Our target is the small ribosomal subunit protein bS6: MPISPQGGEKMLKYEVMVILDAALEEAQKESTIEAVKGIIAQDGEVSNVDVWGTRKLAYPIQKKREGYYAVIEFTASPELPKELDRRLKISENVMRHMIVKKDEK

Our starting binder is this nanobody: ELQLVESGGGLVQAGGSLTVSCAASGFTLSDFFSGWSRQAPGKERELVAAIEPGGTTLYADTVKGRFTISRDNAKNTLYLQMNSLKPEDTAMYYCAKYEQEGFLLYVYWGQGTQVTVSG

The predicted pose of the binder on its target:
């Protein structure tokens, strides 16, 4: 859906992949994903959450051999991804994240 | 000059198998996060499989157990082996290279190869 809201704010399409500690309780995994969505909602909108589940890592992250993967698709102002990056870097439950800027249609 | 050239698409019956390839030139494929995305008619392009420079492979739940991503570094080529194909796998399949700039990854696409699953 191409969006150019009246009033000048431009919303761009992004994805974030988060890798959580697979040993977290299910409730902690769920609350961590909800927290990421909450950060995005400050200046954006989540369009899809795709949980990929636990995967073996080719190399350890923080001495872990498995990670719990989720992909969150969203639209947001151009400033939001920087704040998302900052918040995820200090999140104790997120071992790694990758924010992708998608091409527009 | 950077190029990603997909090939190997075609028509296949449900339950069948197909391998698509992506020949990369102008850069070393193994230095980058790379993968396969697909775009079905009327839908957004979605990442279905990825491989990290270190070799960790990643799959969307919709293809897990059926698709295998691999990389041949000597040929600078990315592959997607697709088994147990379903009609909903019908899509244009794009090879993607992801390039880091600061905290963002930017995606570069090939032209795509069409996979059509009948049945």
């Amino acid at each position: 859906m191409p969006i150019s809201p009246q009033g000048g704010e431009k919303m761009l399409k992004y994805e974030v992949m988060v890798i959580l500690d697979a040993a977290l309780e299910e409730a902690q995994k769920e609350s961590t994903i909800e927290a990421v969505k909450g950060i995005i909602a400050q200046d954006g909108e989540v369009s899809n959450v795709d949980v990929w589940g636990t995967r073996k890592l080719a190399y350890p992250i923080q001495k872990k051999r498995e990670g719990y993967y989720a992909v969150i698709e969203f639209t947001a102002s151009p400033e939001l991804p920087k704040e998302l990056d900052r918040r995820l870097k200090i999140s104790e439950n997120v071992m790694r994240h990758m924010i992708v800027k998608k091409d527009e249609k | 000059e950077l190029q990603l050239v997909e090939s190997g698409g075609g028509l296949v019956q449900a339950g069948g198998s197909l391998t698509v390839s992506c020949a990369a030139s102008g850069f070393t494929l193994s230095d980058f996060f790379s993968g396969w995305s697909r775009q079905a008619p009327g839908k957004e392009r979605e990442l279905v499989a990825a491989i990290e420079p270190g070799g960790t492979t990643l799959y969307a739940d919709t293809v897990k157990g059926r698709f295998t991503i691999s990389r041949d570094n000597a040929k600078n080529t990315l592959y997607l082996q697709m088994n147990s194909l379903k009609p909903e796998d019908t899509a244009m399949y794009y090879c993607a290279k992801y390039e880091q700039e600061g905290f963002l990854l930017y995606v570069y696409w090939g032209q795509g190869t069409q996979v059509t699953v009948s049945g």

The site lies mostly on the target's strands. The binder's CDR3 pairs backbone to backbone with target Ile99 and Lys101 and reaches a helix at Pro81, while CDR2 lies across target Met17, Trp52 and Tyr69 and meets the loop around Ala58. Residues are numbered straight along each chain, without an antibody scheme. Every structure and outcome we discuss is a computed prediction, with nothing measured at the bench. Each trial is compared with the best sequence so far, the working design.

## Trial 1: T56Y/L104F

We begin with T56Y/L104F. In CDR2, Thr56 rests against target Leu57 and Ala58 and hydrogen bonds to the Ala58 backbone; in CDR3, Leu104 touches target Ile99.

The calculation strongly disfavors the pair, so we keep the start. The variant cannot be placed reliably on the target, leaving no new contacts to read. The rings may be too bulky, but we cannot blame either change alone.

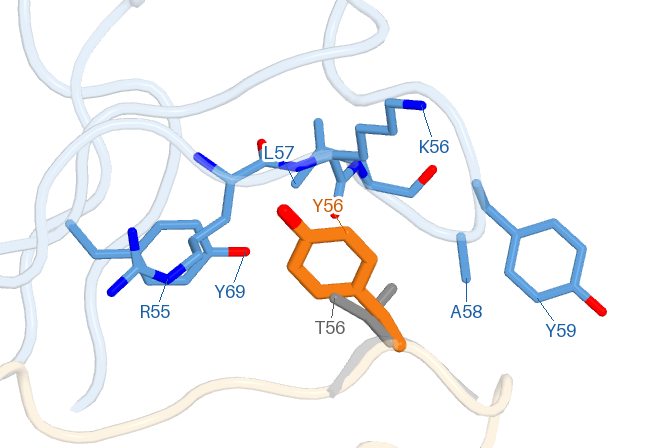
T56Y laid onto the earlier pose, with the old side chain gray, the new one orange, and target residues including Leu57 and Ala58 blue. Only one of the repeated predictions is pictured each time, with dashes for its possible hydrogen bonds; some don't hold up in repeat predictions, and the text doesn't count them.

## Trial 2: L105W

Now take L105W in CDR3. Leu105 lies against target Met98 and Val100, and its backbone pairs with target Ile99 and Lys101.

This change is favored and enters the working design. Tryptophan keeps those interactions and also packs against target Ile99, while binder Tyr98 gains target Met98 and binder Val107 gains target Val100. A broad ring probably covers this hydrophobic stretch more fully.

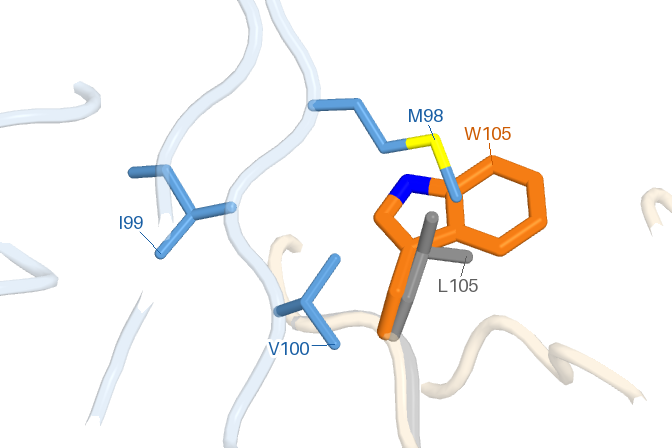
L105W beside target Met98, Ile99 and Val100.

## Trial 3: F103I

F103I replaces the CDR3 ring that sits on the target helix at Pro81, Lys82 and Asp85.

The calculation has no real preference, and Phe103 stays. Isoleucine meets the same residues. Binder Leu104 picks up target Tyr14 and Pro81, while binder Val107 slips from target Val100. Apparently the helix can do without an aromatic partner.

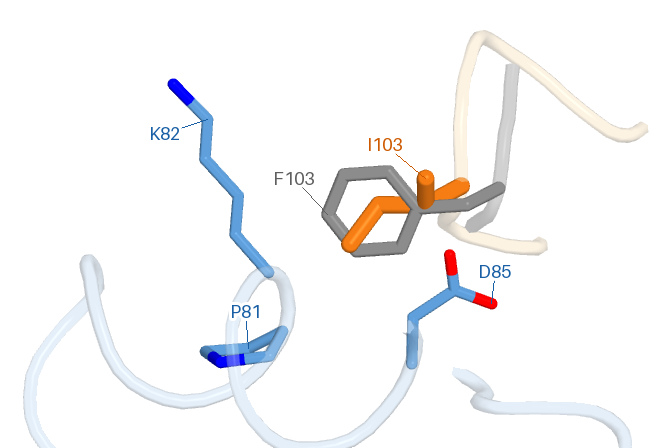
F103I with target Pro81, Lys82 and Asp85.

## Trial 4: E52K

E52K reverses a charge in CDR2. Glu52 forms a salt bridge with target Arg96 in the starting design, though in the working design it only grazes that residue and target Ala58, Tyr59 and Tyr69.

The reversal is disfavored, so we keep glutamate. Lysine finds no lasting partner on the target, plausibly because a positive charge is unwelcome near that arginine.

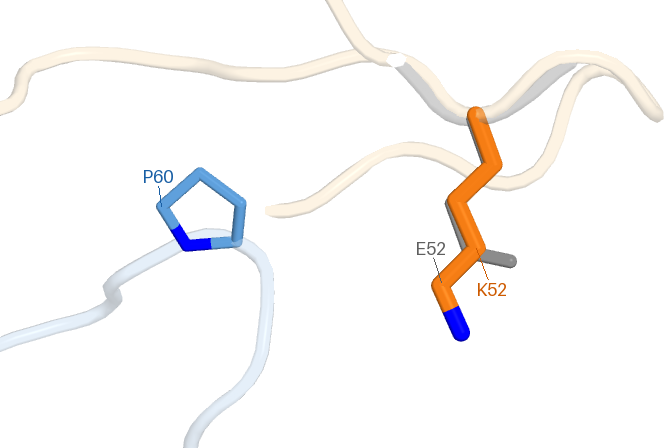
E52K near target Pro60, with the old binder laid onto the new pose.

## Trial 5: Y59Q

Next comes Y59Q, also in CDR2. The binder's Tyr59 makes a backbone hydrogen bond to target Arg55.

Glutamine is favored by the calculation, and we carry it forward. The hydrogen bond remains, as it needs no particular side chain, and nothing new appears. The contacts do not explain this gain.

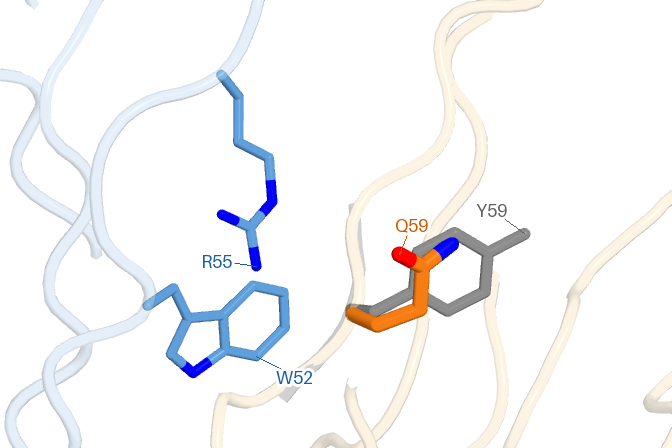
Y59Q beside target Trp52 and Arg55.

## Trial 6: W105Y

With W105Y, we exchange one aromatic for another. Binder Trp105 covers target Met98, Ile99 and Val100 while pairing with that strand's backbone.

The calculation strongly favors tyrosine, which joins the working design. Its own contacts match tryptophan's, but others shift. Binder Phe33 reaches target Met17, binder Glu52 hydrogen bonds to target Tyr69, and binder Thr56 moves its packing from target Ala58 to Leu57. Binder Glu46 is no longer close to the like charge of target Asp50, although binder Arg45 loses a backbone hydrogen bond to target Lys102. Perhaps the smaller ring lets the whole nanobody settle more comfortably.

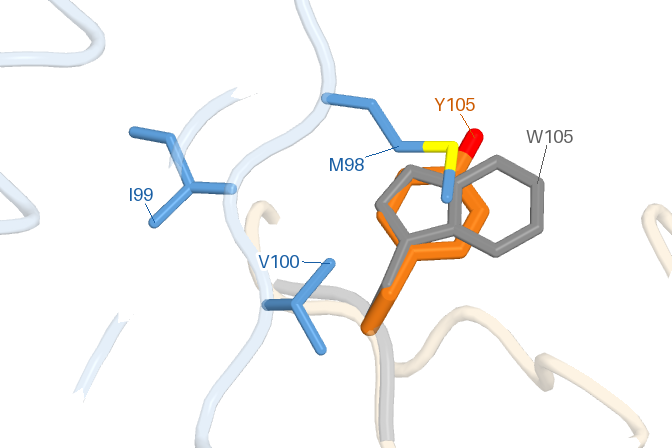
W105Y against target Met98, Ile99 and Val100.

## Trial 7: Q59Y

What happens if Q59Y restores the earlier tyrosine in this new setting? Binder Gln59 holds the backbone hydrogen bond to target Arg55.

Going back is disfavored, and glutamine stays. The bond persists, and binder Lys64 even adds packing against target Arg55. This agrees with trial 5, again without an evident cause in the contacts.

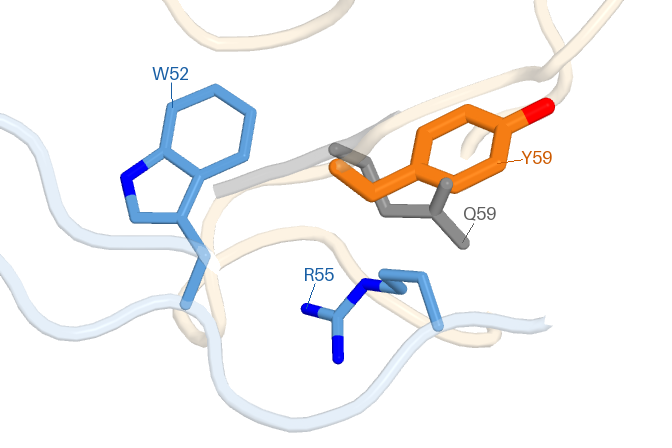
Q59Y with target Trp52 and Arg55.

## Trial 8: L58M

L58M alters the CDR2 leucine nestled among target Met17, Trp52, Arg55 and Tyr69.

It is heavily disfavored, so leucine remains. Methionine loses target Arg55 but keeps the other partners. That is a modest visible difference for so large a drop; the patch may prefer leucine's branched shape to a flexible, unbranched chain.

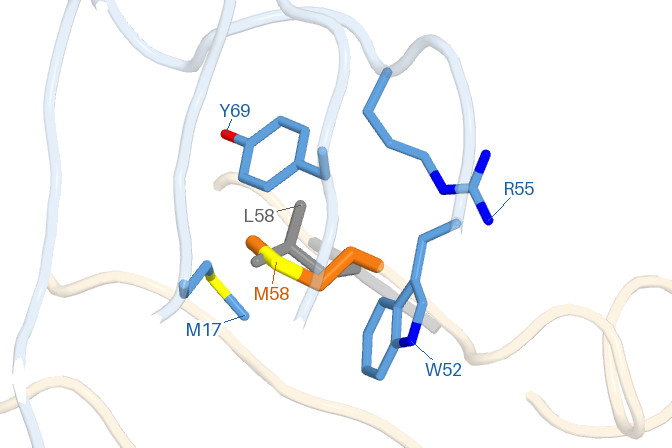
L58M among target Met17, Trp52, Arg55 and Tyr69.

## Trial 9: Y105D/V107Q

Back in CDR3, consider Y105D/V107Q. Tyr105 lies over target Met98, Ile99 and Val100 and pairs with the strand, while binder Val107 just brushes target Val100.

The calculation strongly disfavors this variant, and we set it aside. No dependable pose emerges. Putting a charge on a hydrophobic surface is a likely cost, though the two changes are not separated.

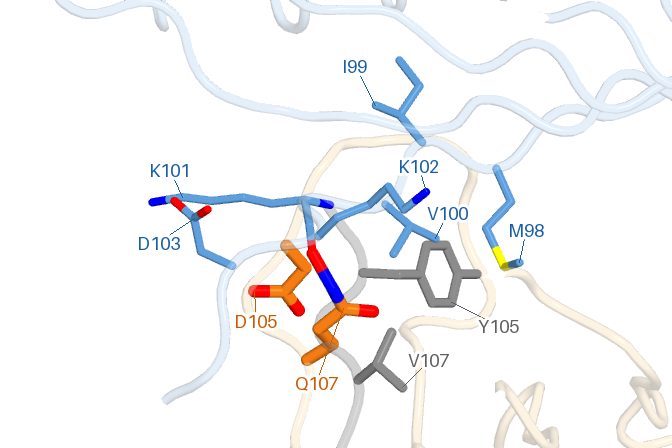
Y105D/V107Q along the target stretch from Met98 to Asp103.

## Trial 10: T57I/F103L

T57I/F103L involves both loops. Binder Thr57 has only glancing contact with target Arg55, and binder Phe103 rests on target Pro81, Lys82 and Asp85.

Together they are disfavored, and neither is kept. Both new residues repeat the old contacts, while binder Lys64 gains target Arg55 and binder Leu104 gains target Tyr14 and Pro81. Notice that added contacts need not mean a better design. Which change costs us remains unclear.

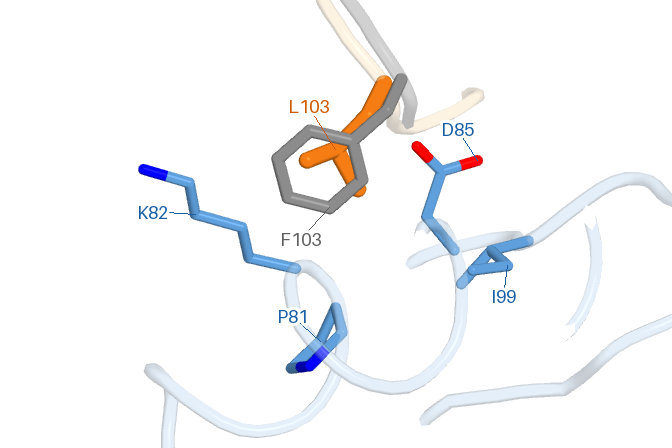
F103L with target Pro81, Lys82, Asp85 and Ile99.

## Trial 11: T57E/Y98I

In T57E/Y98I, the threonine skimming target Arg55 changes along with CDR3's Tyr98, which leans on target Met98 and Val100.

This combination is strongly disfavored, leaving the working design as it is. Binder Glu57 hardly engages target Arg55 despite the opposite charge. Binder Ile98 keeps target Met98 but loses Val100, and binder Thr56 stops packing against target Leu57. Shorter reach at position 98 may contribute, but is not isolated here.

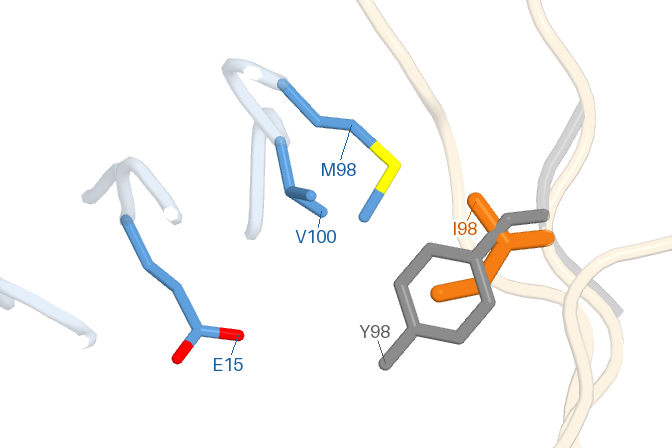
Y98I near target Glu15, Met98 and Val100.

## Trial 12: Y98F

Y98F removes only the hydroxyl from the binder ring lying on target Met98 and Val100.

The calculation disfavors it, and we retain tyrosine. Phenylalanine touches the same residues, so the hydroxyl seems to matter, although no hydrogen bond is identified that would tell us why.

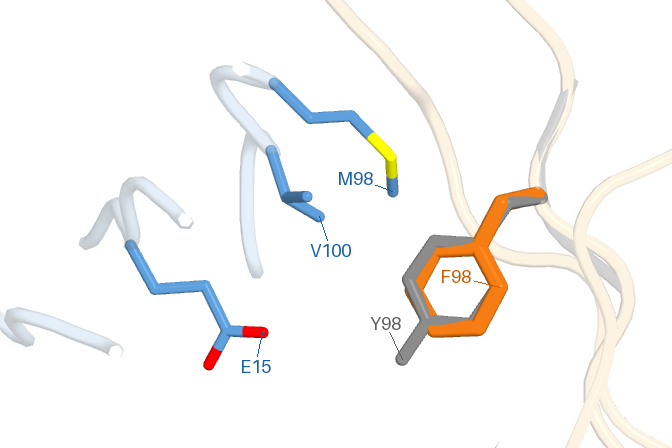
Y98F near target Glu15, Met98 and Val100.

## Trial 13: T57Q/V107P

Now we have T57Q/V107P. Binder Thr57 and Val107 sit at the fringe, lightly touching target Arg55 and Val100 respectively.

The pair is favored, and both changes go forward. Binder Gln57 still only skims target Arg55, binder Pro107 brushes target Val100 and Lys101, and framework Glu44 gains packing against target Lys13. Proline might steady CDR3 by restricting its backbone, but either change could be responsible.

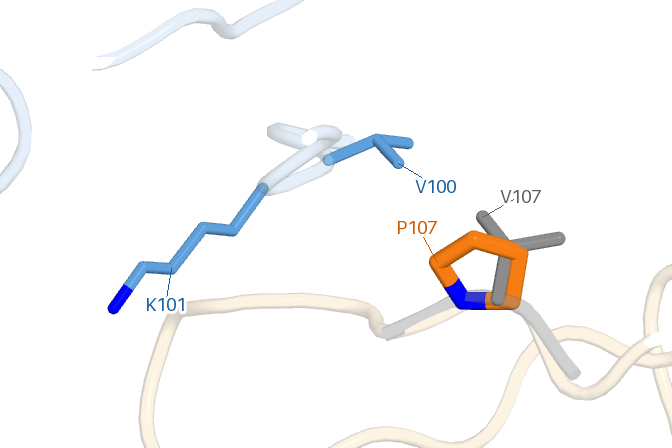
V107P beside target Val100 and Lys101.

## Trial 14: Q59I/Y105G

Q59I/Y105G changes two binder residues that hydrogen bond through their backbones, Gln59 to target Arg55 and Tyr105 to target Ile99 and Lys101. The tyrosine also covers target Met98 through Val100.

The result is sharply disfavored, so we keep neither. The backbone bonds survive, but glycine supplies none of the ring's packing. Binder Glu44, Glu52 and Tyr98 also lose packing, though binder Leu104 gains target Tyr14. The missing ring is the likelier cause, with isoleucine's share unknown.

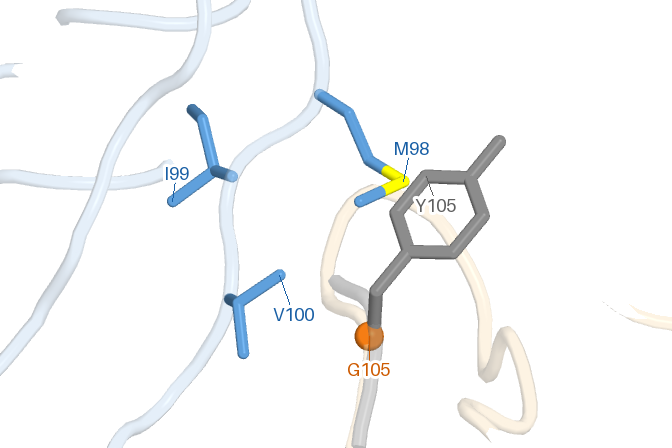
Y105G with target Met98, Ile99 and Val100.

## Trial 15: T56I

T56I returns us to the binder threonine that touches target Leu57 and hydrogen bonds to the backbone of target Ala58.

Isoleucine is disfavored by a wide margin, and threonine stays. The new side chain packs against both loop residues but has no hydroxyl for that bond, and binder Glu52 loses its packing with target Tyr69. Hydrophobic contact seems a poor substitute for the hydrogen bond.

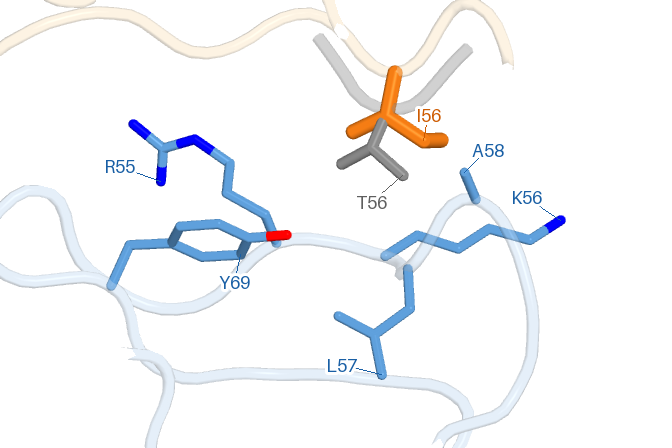
T56I beside target Arg55 through Ala58, and Tyr69.

## Trial 16: Y98L

Y98L puts an aliphatic chain where the binder's tyrosine meets target Met98 and Val100.

The calculation disfavors leucine, so it is dropped. It reaches both partners, although binder Glu44 no longer packs against target Lys13. As with phenylalanine, simply touching those residues appears insufficient to replace tyrosine.

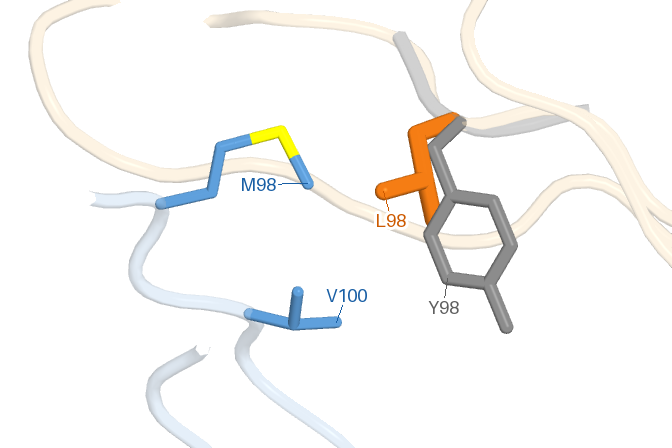
Y98L against target Met98 and Val100.

## Trial 17: Q59Y/F103G

Consider Q59Y/F103G. Binder Gln59 has its backbone bond to target Arg55, and binder Phe103 covers target Pro81, Lys82 and Asp85.

These changes are strongly disfavored and left behind. Binder Tyr59 loses the bond and merely grazes target Trp52, while binder Gly103 scarcely reaches target Asp85 and Ile99. Binder Phe33, Leu47 and Glu52 lose packing, despite gains at binder Leu104 and Trp109. Tyrosine at 59 is disfavored alone, and uncovering the helix probably adds to the cost.

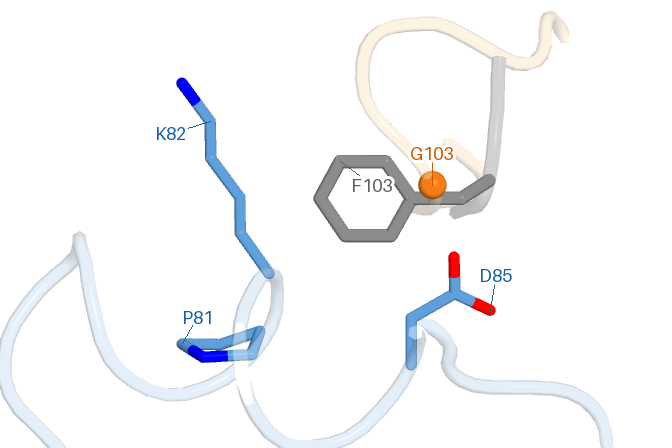
F103G with target Pro81, Lys82 and Asp85.

## Trial 18: Q59V

Q59V puts a small branched side chain on the binder residue whose backbone bonds to target Arg55.

The calculation rates the two about equally, so glutamine remains. Valine preserves the bond, though binder Glu44 and Glu52 lose packing against target Lys13 and Tyr69 respectively. The earlier gain here may therefore owe more to removing tyrosine than to adding glutamine.

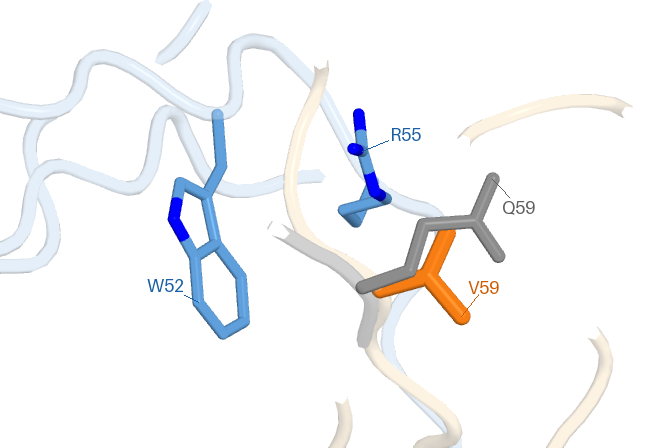
Q59V beside target Trp52 and Arg55.

## What this target wants

The best design of the series is: ELQLVESGGGLVQAGGSLTVSCAASGFTLSDFFSGWSRQAPGKERELVAAIEPGGTQLQADTVKGRFTISRDNAKNTLYLQMNSLKPEDTAMYYCAKYEQEGFLYYPYWGQGTQVTVSG

It differs from the start by T57Q/Y59Q/L105Y/V107P. The calculation strongly favors it over the start and predicts its interface with confidence.

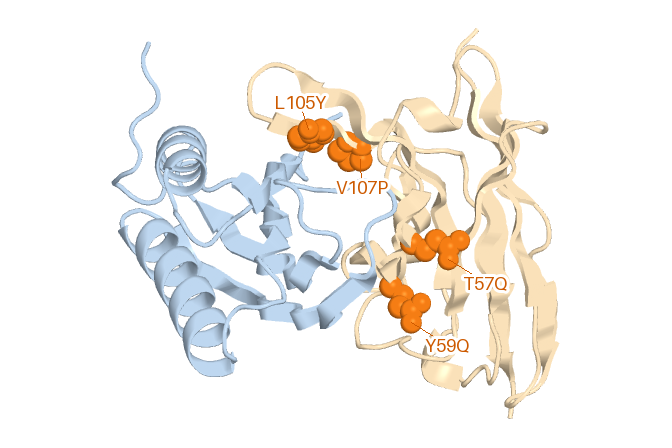
The whole final complex, with the target pale blue, the binder pale orange and the side chains of T57Q/Y59Q/L105Y/V107P as orange spheres.

So what do we take away? The predictions favor a CDR3 that pairs with the backbone of target Ile99 and Lys101 and covers that strand with an aromatic at binder position 105, tyrosine ahead of tryptophan. They prefer tyrosine at binder position 98 to phenylalanine or leucine. Against the helix, binder position 103 accepts either phenylalanine or isoleucine.

In CDR2, they favor Leu58 on the patch around target Trp52, Thr56 for its bond to the target loop, and Glu52 facing target Arg96 and Tyr69. Binder position 59 works through its backbone and does about as well with valine as with glutamine. At the fringe, binder Gln57 and Pro107 are supported only as a pair.

The predictions argue against giving the binder lysine at 52, isoleucine at 56, methionine at 58 or tyrosine at 59. Glycine at 103 or 105 and aspartate at 105 also look risky, although each appears only alongside another change.